Mutating a minibinder against argininosuccinate lyase

The target is argininosuccinate lyase from Caenimonas koreensis, possibly a single domain of it.

Target sequence: MLLAALLPIANTAVAGDADFVLSNRTGYDIESVFVVPTKQKNWGKDHLGDGILANGKSRKISFDKQSTNCVYDIAIHWVGYDSSHDRSWERIDLCAIHKISLYYNEKTDVTTMKAE

Starting binder: MVTLREVLKELRSLMNYMGREDYAELAPEFTIFTKRVNKITDEEEKQRELKEGLKILKEIKAIWKALQ

Co-folded model of the target and the binder:
């Protein structure tokens, strides 16, 4: 009788690889990017720090390797615009989505997130 | 010299400390602030308003940091 040995899965961030690339294709520069677990009460740190994500550029956003969280909320803020133009998206599964492109339709004033 | 961009960046830095509900209540006040400041033509008056907005945000941040 051959017993299959199951190795214990240590609580590492194996299934929680949420790292992704954010690509700015909106025509506007991004001042701030916030990406936090959906259940977190605050938005955490700005992933851009003192920099910006210029139009046409991309940025890899990485998380603590110990994190197992997959579902995040994303908020962005634009260079030169007040908070009424801030945009956010909720419950994004970043373990399934590793590249996100942002587009802007000036006729509708809609910023669209496209998972790639 | 204090810029509107600097004030708005300070506002957004509160997102690291404030609960999302509290931030969502605060942020519209700075939309109103922005519209008011953009209508000020006297540069000395505009600077006074920008400095006051920045000071208020730094005071709010200090309170929330103390609660962490």

All structures and outcomes here are computed predictions of the interface, not measurements.

Round 1 is R20K. Binder Arg20, in helix 2, hydrogen-bonds to the backbone of target Pro37, Thr38, Gln40 and Lys41, lies against Asn42 and Trp43, and forms a salt bridge with Asp73. Judged against the starting design, R20K confers diminished predicted binding. The variant cannot be placed reliably. Lysine keeps the charge but probably cannot match arginine's spread of hydrogen bonds.

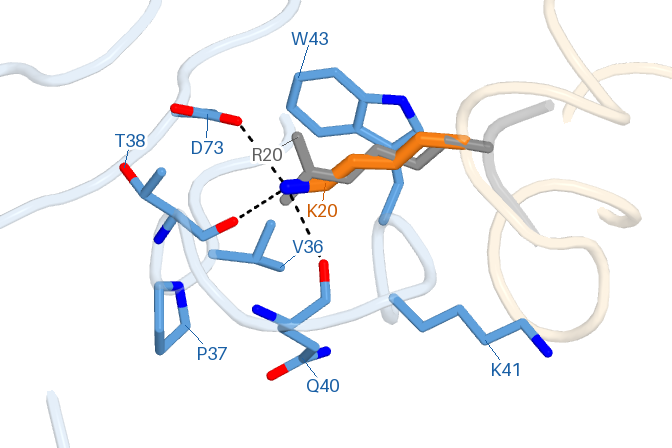
R20K near target Pro37, Thr38, Gln40 and Asp73, with the old side chain gray, the new one orange and target residues blue. Only one of the repeated predictions is pictured each time, with dashes for its possible hydrogen bonds; the text follows the consensus of the predictions, so the two can differ.

Round 2 is R5Y/N16E, both in helix 1. Binder Arg5 forms a salt bridge with target Glu31, while Asn16 rests on target Gly44 and Lys45 and hydrogen-bonds to Asn42 and the Lys45 backbone. The variant behaves as an improved binder in the prediction and becomes the running best. Tyr5 only grazes Glu31, Glu16 loses the Lys45 backbone bond, and a few contacts elsewhere lapse. A negative charge beside Lys45 may compensate, but this round cannot separate the two mutations.

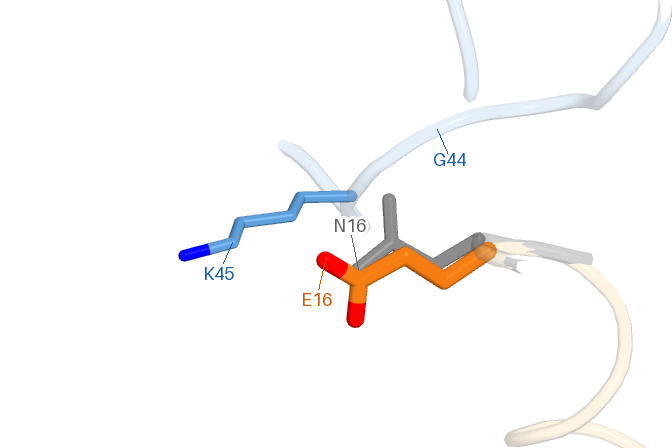
N16E beside target Gly44 and Lys45.

In round 3 the binder is changed by G19S, at a loop glycine that brushes target Lys41. What follows for predicted binding is enhancement, and Ser19 is kept. Serine makes equally little contact, but neighboring Arg20 regains a bond to the target Pro37 backbone that lapsed in round 2. A less flexible loop may position the arginine better.

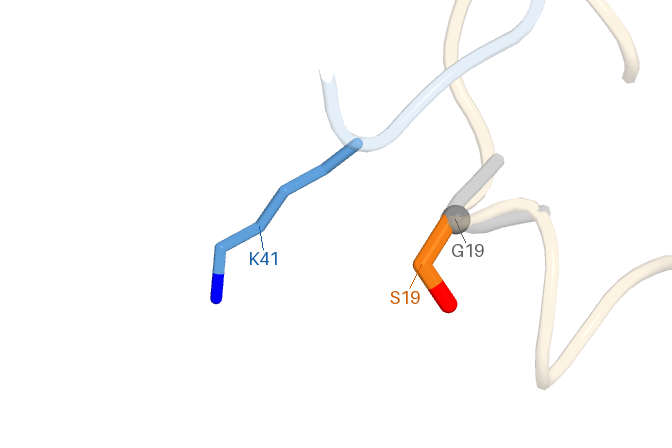
G19S beside target Lys41.

Round 4 is R20W, replacing the arginine that links the target's loop backbone to Asp73. Predicted affinity declines sharply. No dependable binding mode emerges, probably because a bulky, neutral ring supplies neither the charge nor the multiple hydrogen bonds.

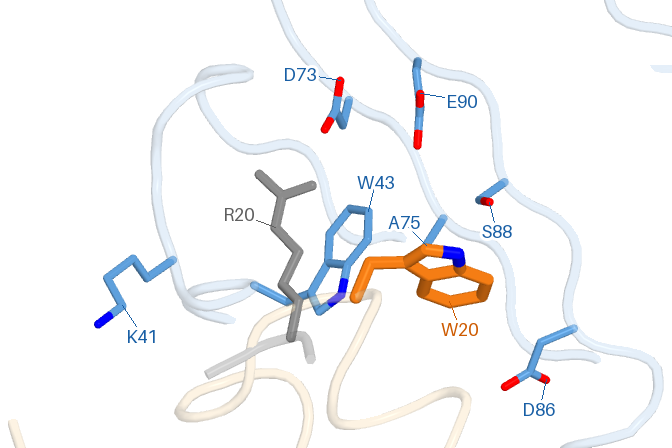
R20W near target Lys41, Trp43 and Asp73.

Round 5 is E16N. Binder Glu16 lies against target Gly44 and Lys45, with its backbone bonded to Asn42. The computed verdict is detrimental. Asparagine restores the hydrogen bond to the Lys45 backbone, yet that is not enough. This reversal isolates position 16 and suggests that a negative charge near Lys45 is worth more than the extra bond.

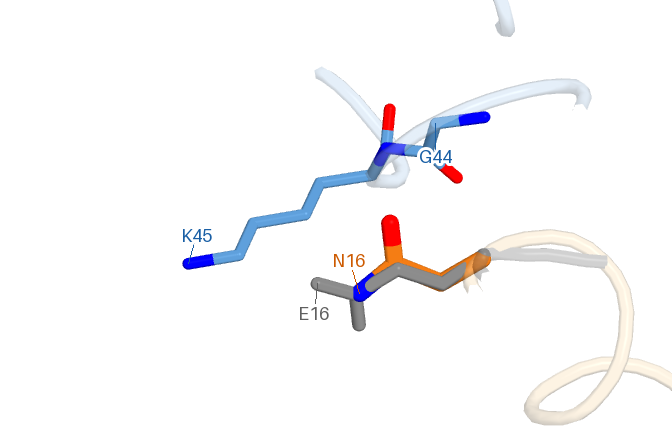
E16N beside target Gly44 and Lys45.

Round 6 is S19E/R20N. Binder Ser19 skims target Lys41, and Arg20 holds the target loop and Asp73. Judged against the running best, the pair confers greatly diminished predicted binding. The complex is too uncertain to assign contacts. Losing arginine is a plausible cause, though the mutations are not separated here.

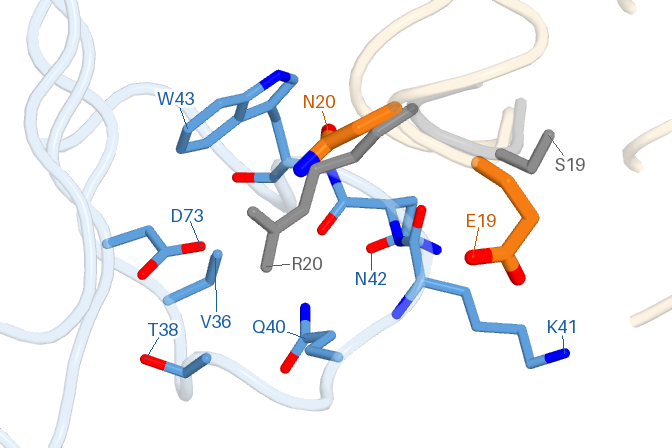
S19E/R20N laid onto the earlier design's pose, near target Lys41, Trp43 and Asp73.

Round 7 is R20N alone, again replacing the partner of target Asp73. The variant is modelled as a severely compromised binder. Its placement is again unreliable, so R20N suffices for a large loss without Glu19. Asparagine can donate hydrogen bonds but is probably too short, and it lacks the charge.

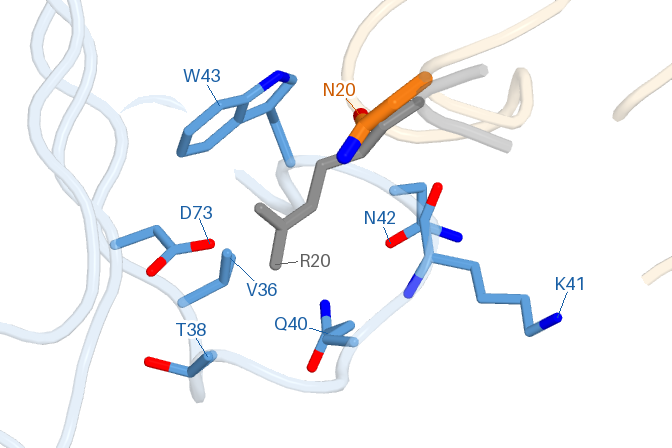
R20N near target Thr38, Gln40, Trp43 and Asp73.

In round 8 the binder is changed by R20E, at the same contact with the target loop and Asp73. What follows for predicted binding is heavy impairment. The docking is unresolved. A carboxylate would be expected to repel Asp73 and cannot donate hydrogen bonds to backbone carbonyls.

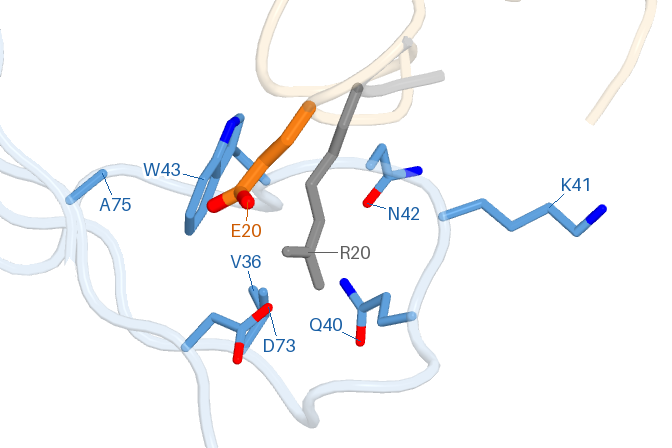
R20E laid onto the earlier design's pose, near target Gln40, Trp43 and Asp73.

Round 9 is M15D. Binder Met15, in helix 1, nestles against target Phe34 and Trp43 and makes backbone hydrogen bonds with Trp43 and Gly44. Computed affinity falls steeply. No trustworthy arrangement is found. Aspartate likely gives up the hydrophobic contact and puts a charge against aromatic rings, where shedding water is costly.

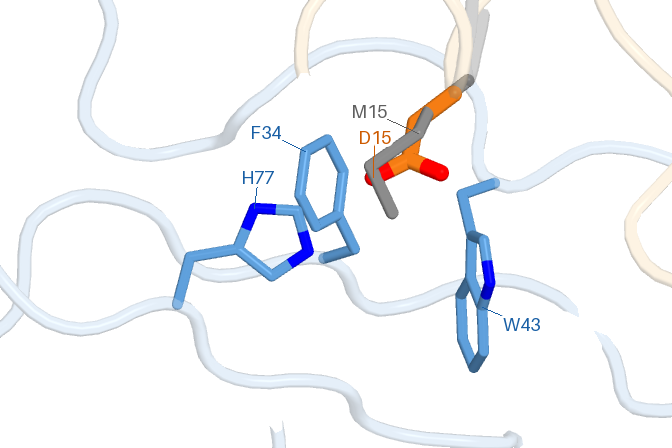
M15D near target Phe34, Trp43 and His77.

Round 10 is L8Q, at a helix 1 leucine with no lasting target contact. The predicted verdict is beneficial, and Gln8 joins the running best. Glutamine lightly touches target Asp82, and binder Tyr5 now settles against target Glu31. A polar side chain may suit this acidic edge better, though the direct contact is slight.

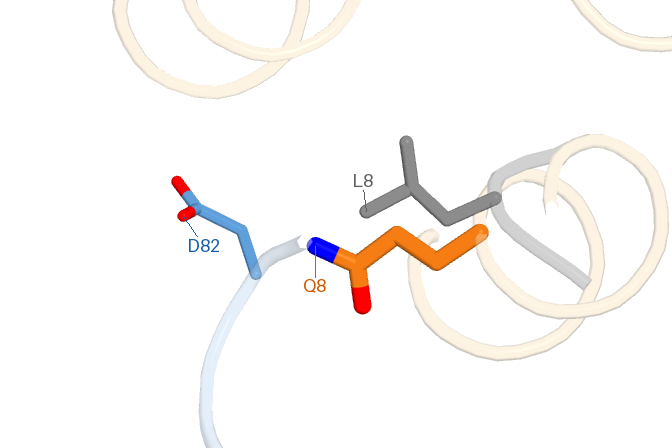
L8Q near target Asp82.

Round 11 is N38K, at a helix 2 asparagine with no persistent target contact. Judged against the running best, it confers essentially no change in predicted binding and is not kept. Lys38 also stays clear of the target. A salt bridge that the running best now shows between binder Glu16 and target Lys45 disappears, without evident cost.

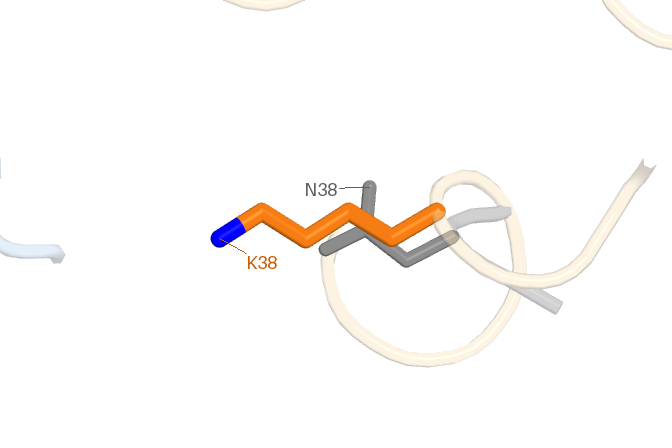
N38K, with no target residue close enough to draw.

Round 12 is Q8V/E16L. Binder Gln8 grazes target Asp82, and Glu16 pairs with target Lys45. The variant behaves as a much poorer binder in the model. Val8 makes no stable contact, and Leu16 keeps Asn42 and Gly44 but loses Lys45. Binder Met15 gains contact with target His77, while the Tyr5 packing and Arg20's bond to target Pro37 go. Both sites seem to prefer polar residues, but neither mutation can be blamed alone.

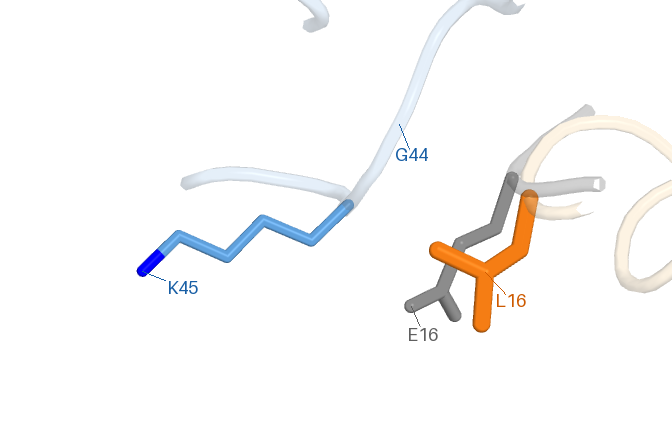
E16L beside target Gly44 and Lys45.

In round 13 the binder is changed by I32V, at a helix 2 position without regular target contact. The prediction shows no net effect, and Ile32 stays. Valine also makes no contact, so the missing methyl group probably matters little to the interface.

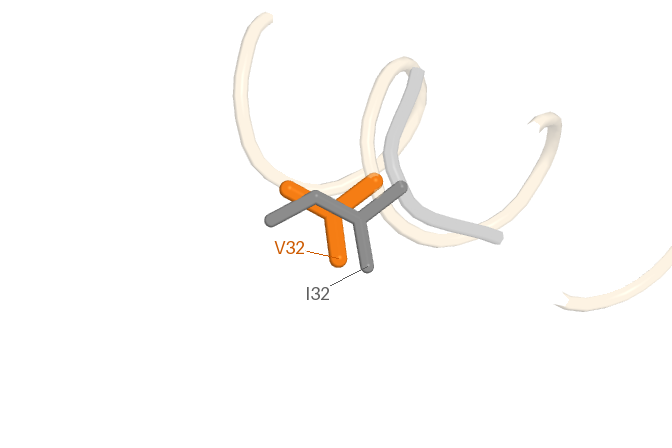
I32V, with no target residue within drawing range.

Round 14 is L67K, at a helix 3 leucine that does not engage the target. Predicted affinity holds about steady, and the mutation is set aside. Lys67 is likewise out of contact, which probably explains why the added charge goes unnoticed.

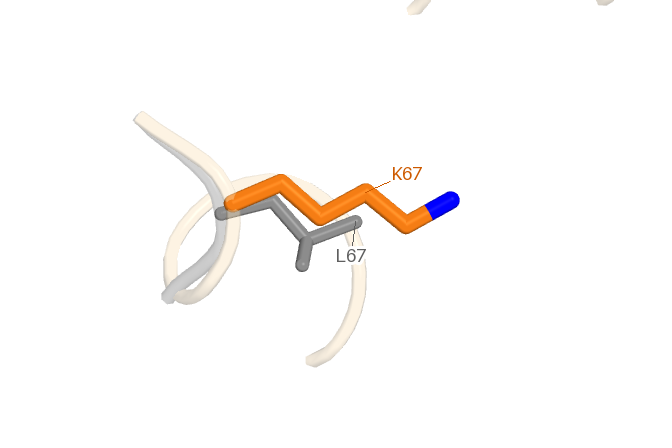
L67K, with no nearby target residue to show.

Round 15 is E16K/R20K, replacing the binder's salt-bridge partners for target Lys45 and Asp73. The computed verdict is detrimental. Lys16 loses contact with Lys45, as expected for like charges. Lys20 can be placed this time and keeps the Asp73 bridge and most of the loop bonds, but misses Pro37. Lysine thus looks like a partial substitute for arginine, though each mutation's share of the loss is unknown.

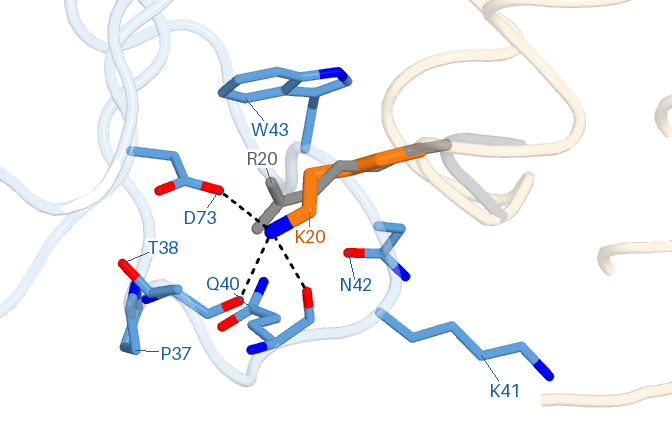
R20K near target Pro37, Thr38, Gln40 and Asp73.

Round 16 is K58R, at a helix 3 lysine with no sustained target contact. It confers no appreciable change in predicted binding, so Lys58 remains. Arginine keeps the charge and finds no target partner either.

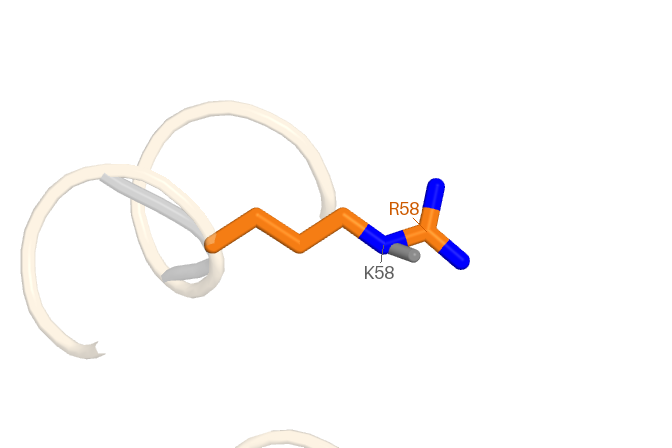
K58R, with no target residue near enough to appear.

Round 17 is L11I/R20Y. Binder Leu11, in helix 1, just reaches target Ser83, while Arg20 grips the target loop and Asp73. The variant is predicted to be a far weaker binder. Its position on the target is uncertain. Tyrosine, like tryptophan, probably cannot replace arginine's charge and hydrogen bonds, but the effect of Ile11 is not isolated.

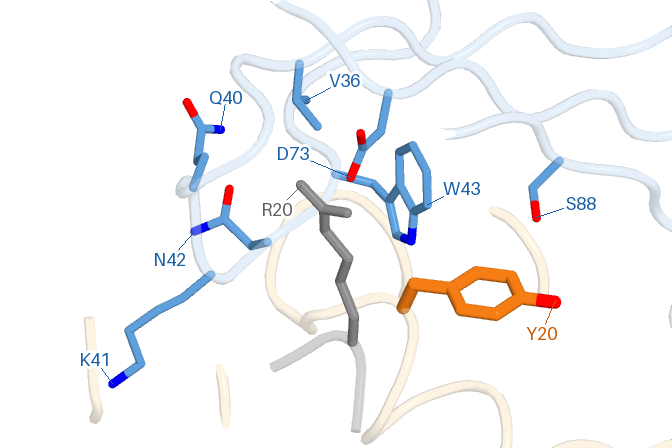
R20Y near target Gln40, Trp43 and Asp73.

The overall best is the round 10 design, carrying R5Y/L8Q/N16E/G19S. It is predicted to bind far better than the start, with a confidently modelled interface.

Final binder: MVTLYEVQKELRSLMEYMSREDYAELAPEFTIFTKRVNKITDEEEKQRELKEGLKILKEIKAIWKALQ

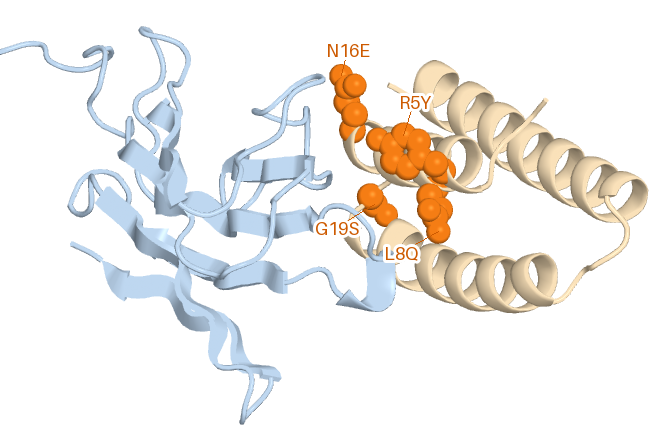
The final complex, target pale blue and binder pale orange, with side chains that differ from the start as orange spheres.

For this target, the predictions favor arginine at binder position 20, bonding to the backbone of the target's Pro37–Lys41 stretch and pairing with Asp73. They favor a hydrophobic residue such as Met15 against target Phe34 and Trp43, and glutamate at 16 beside target Lys45. Serine at 19 and glutamine at 8 help, perhaps indirectly. In the final model, binder Tyr5 hydrogen-bonds to target Glu31, and binder Arg12 engages target Glu31 and His77, though neither was tested alone.

The predictions argue against every replacement tried for Arg20, even lysine, and against aspartate at 15 or asparagine at 16. Leucine and lysine at 16 also look unfavorable, but were seen only in double mutants. The mutations tried at 32, 38, 58 and 67, outside the interface, make little computed difference.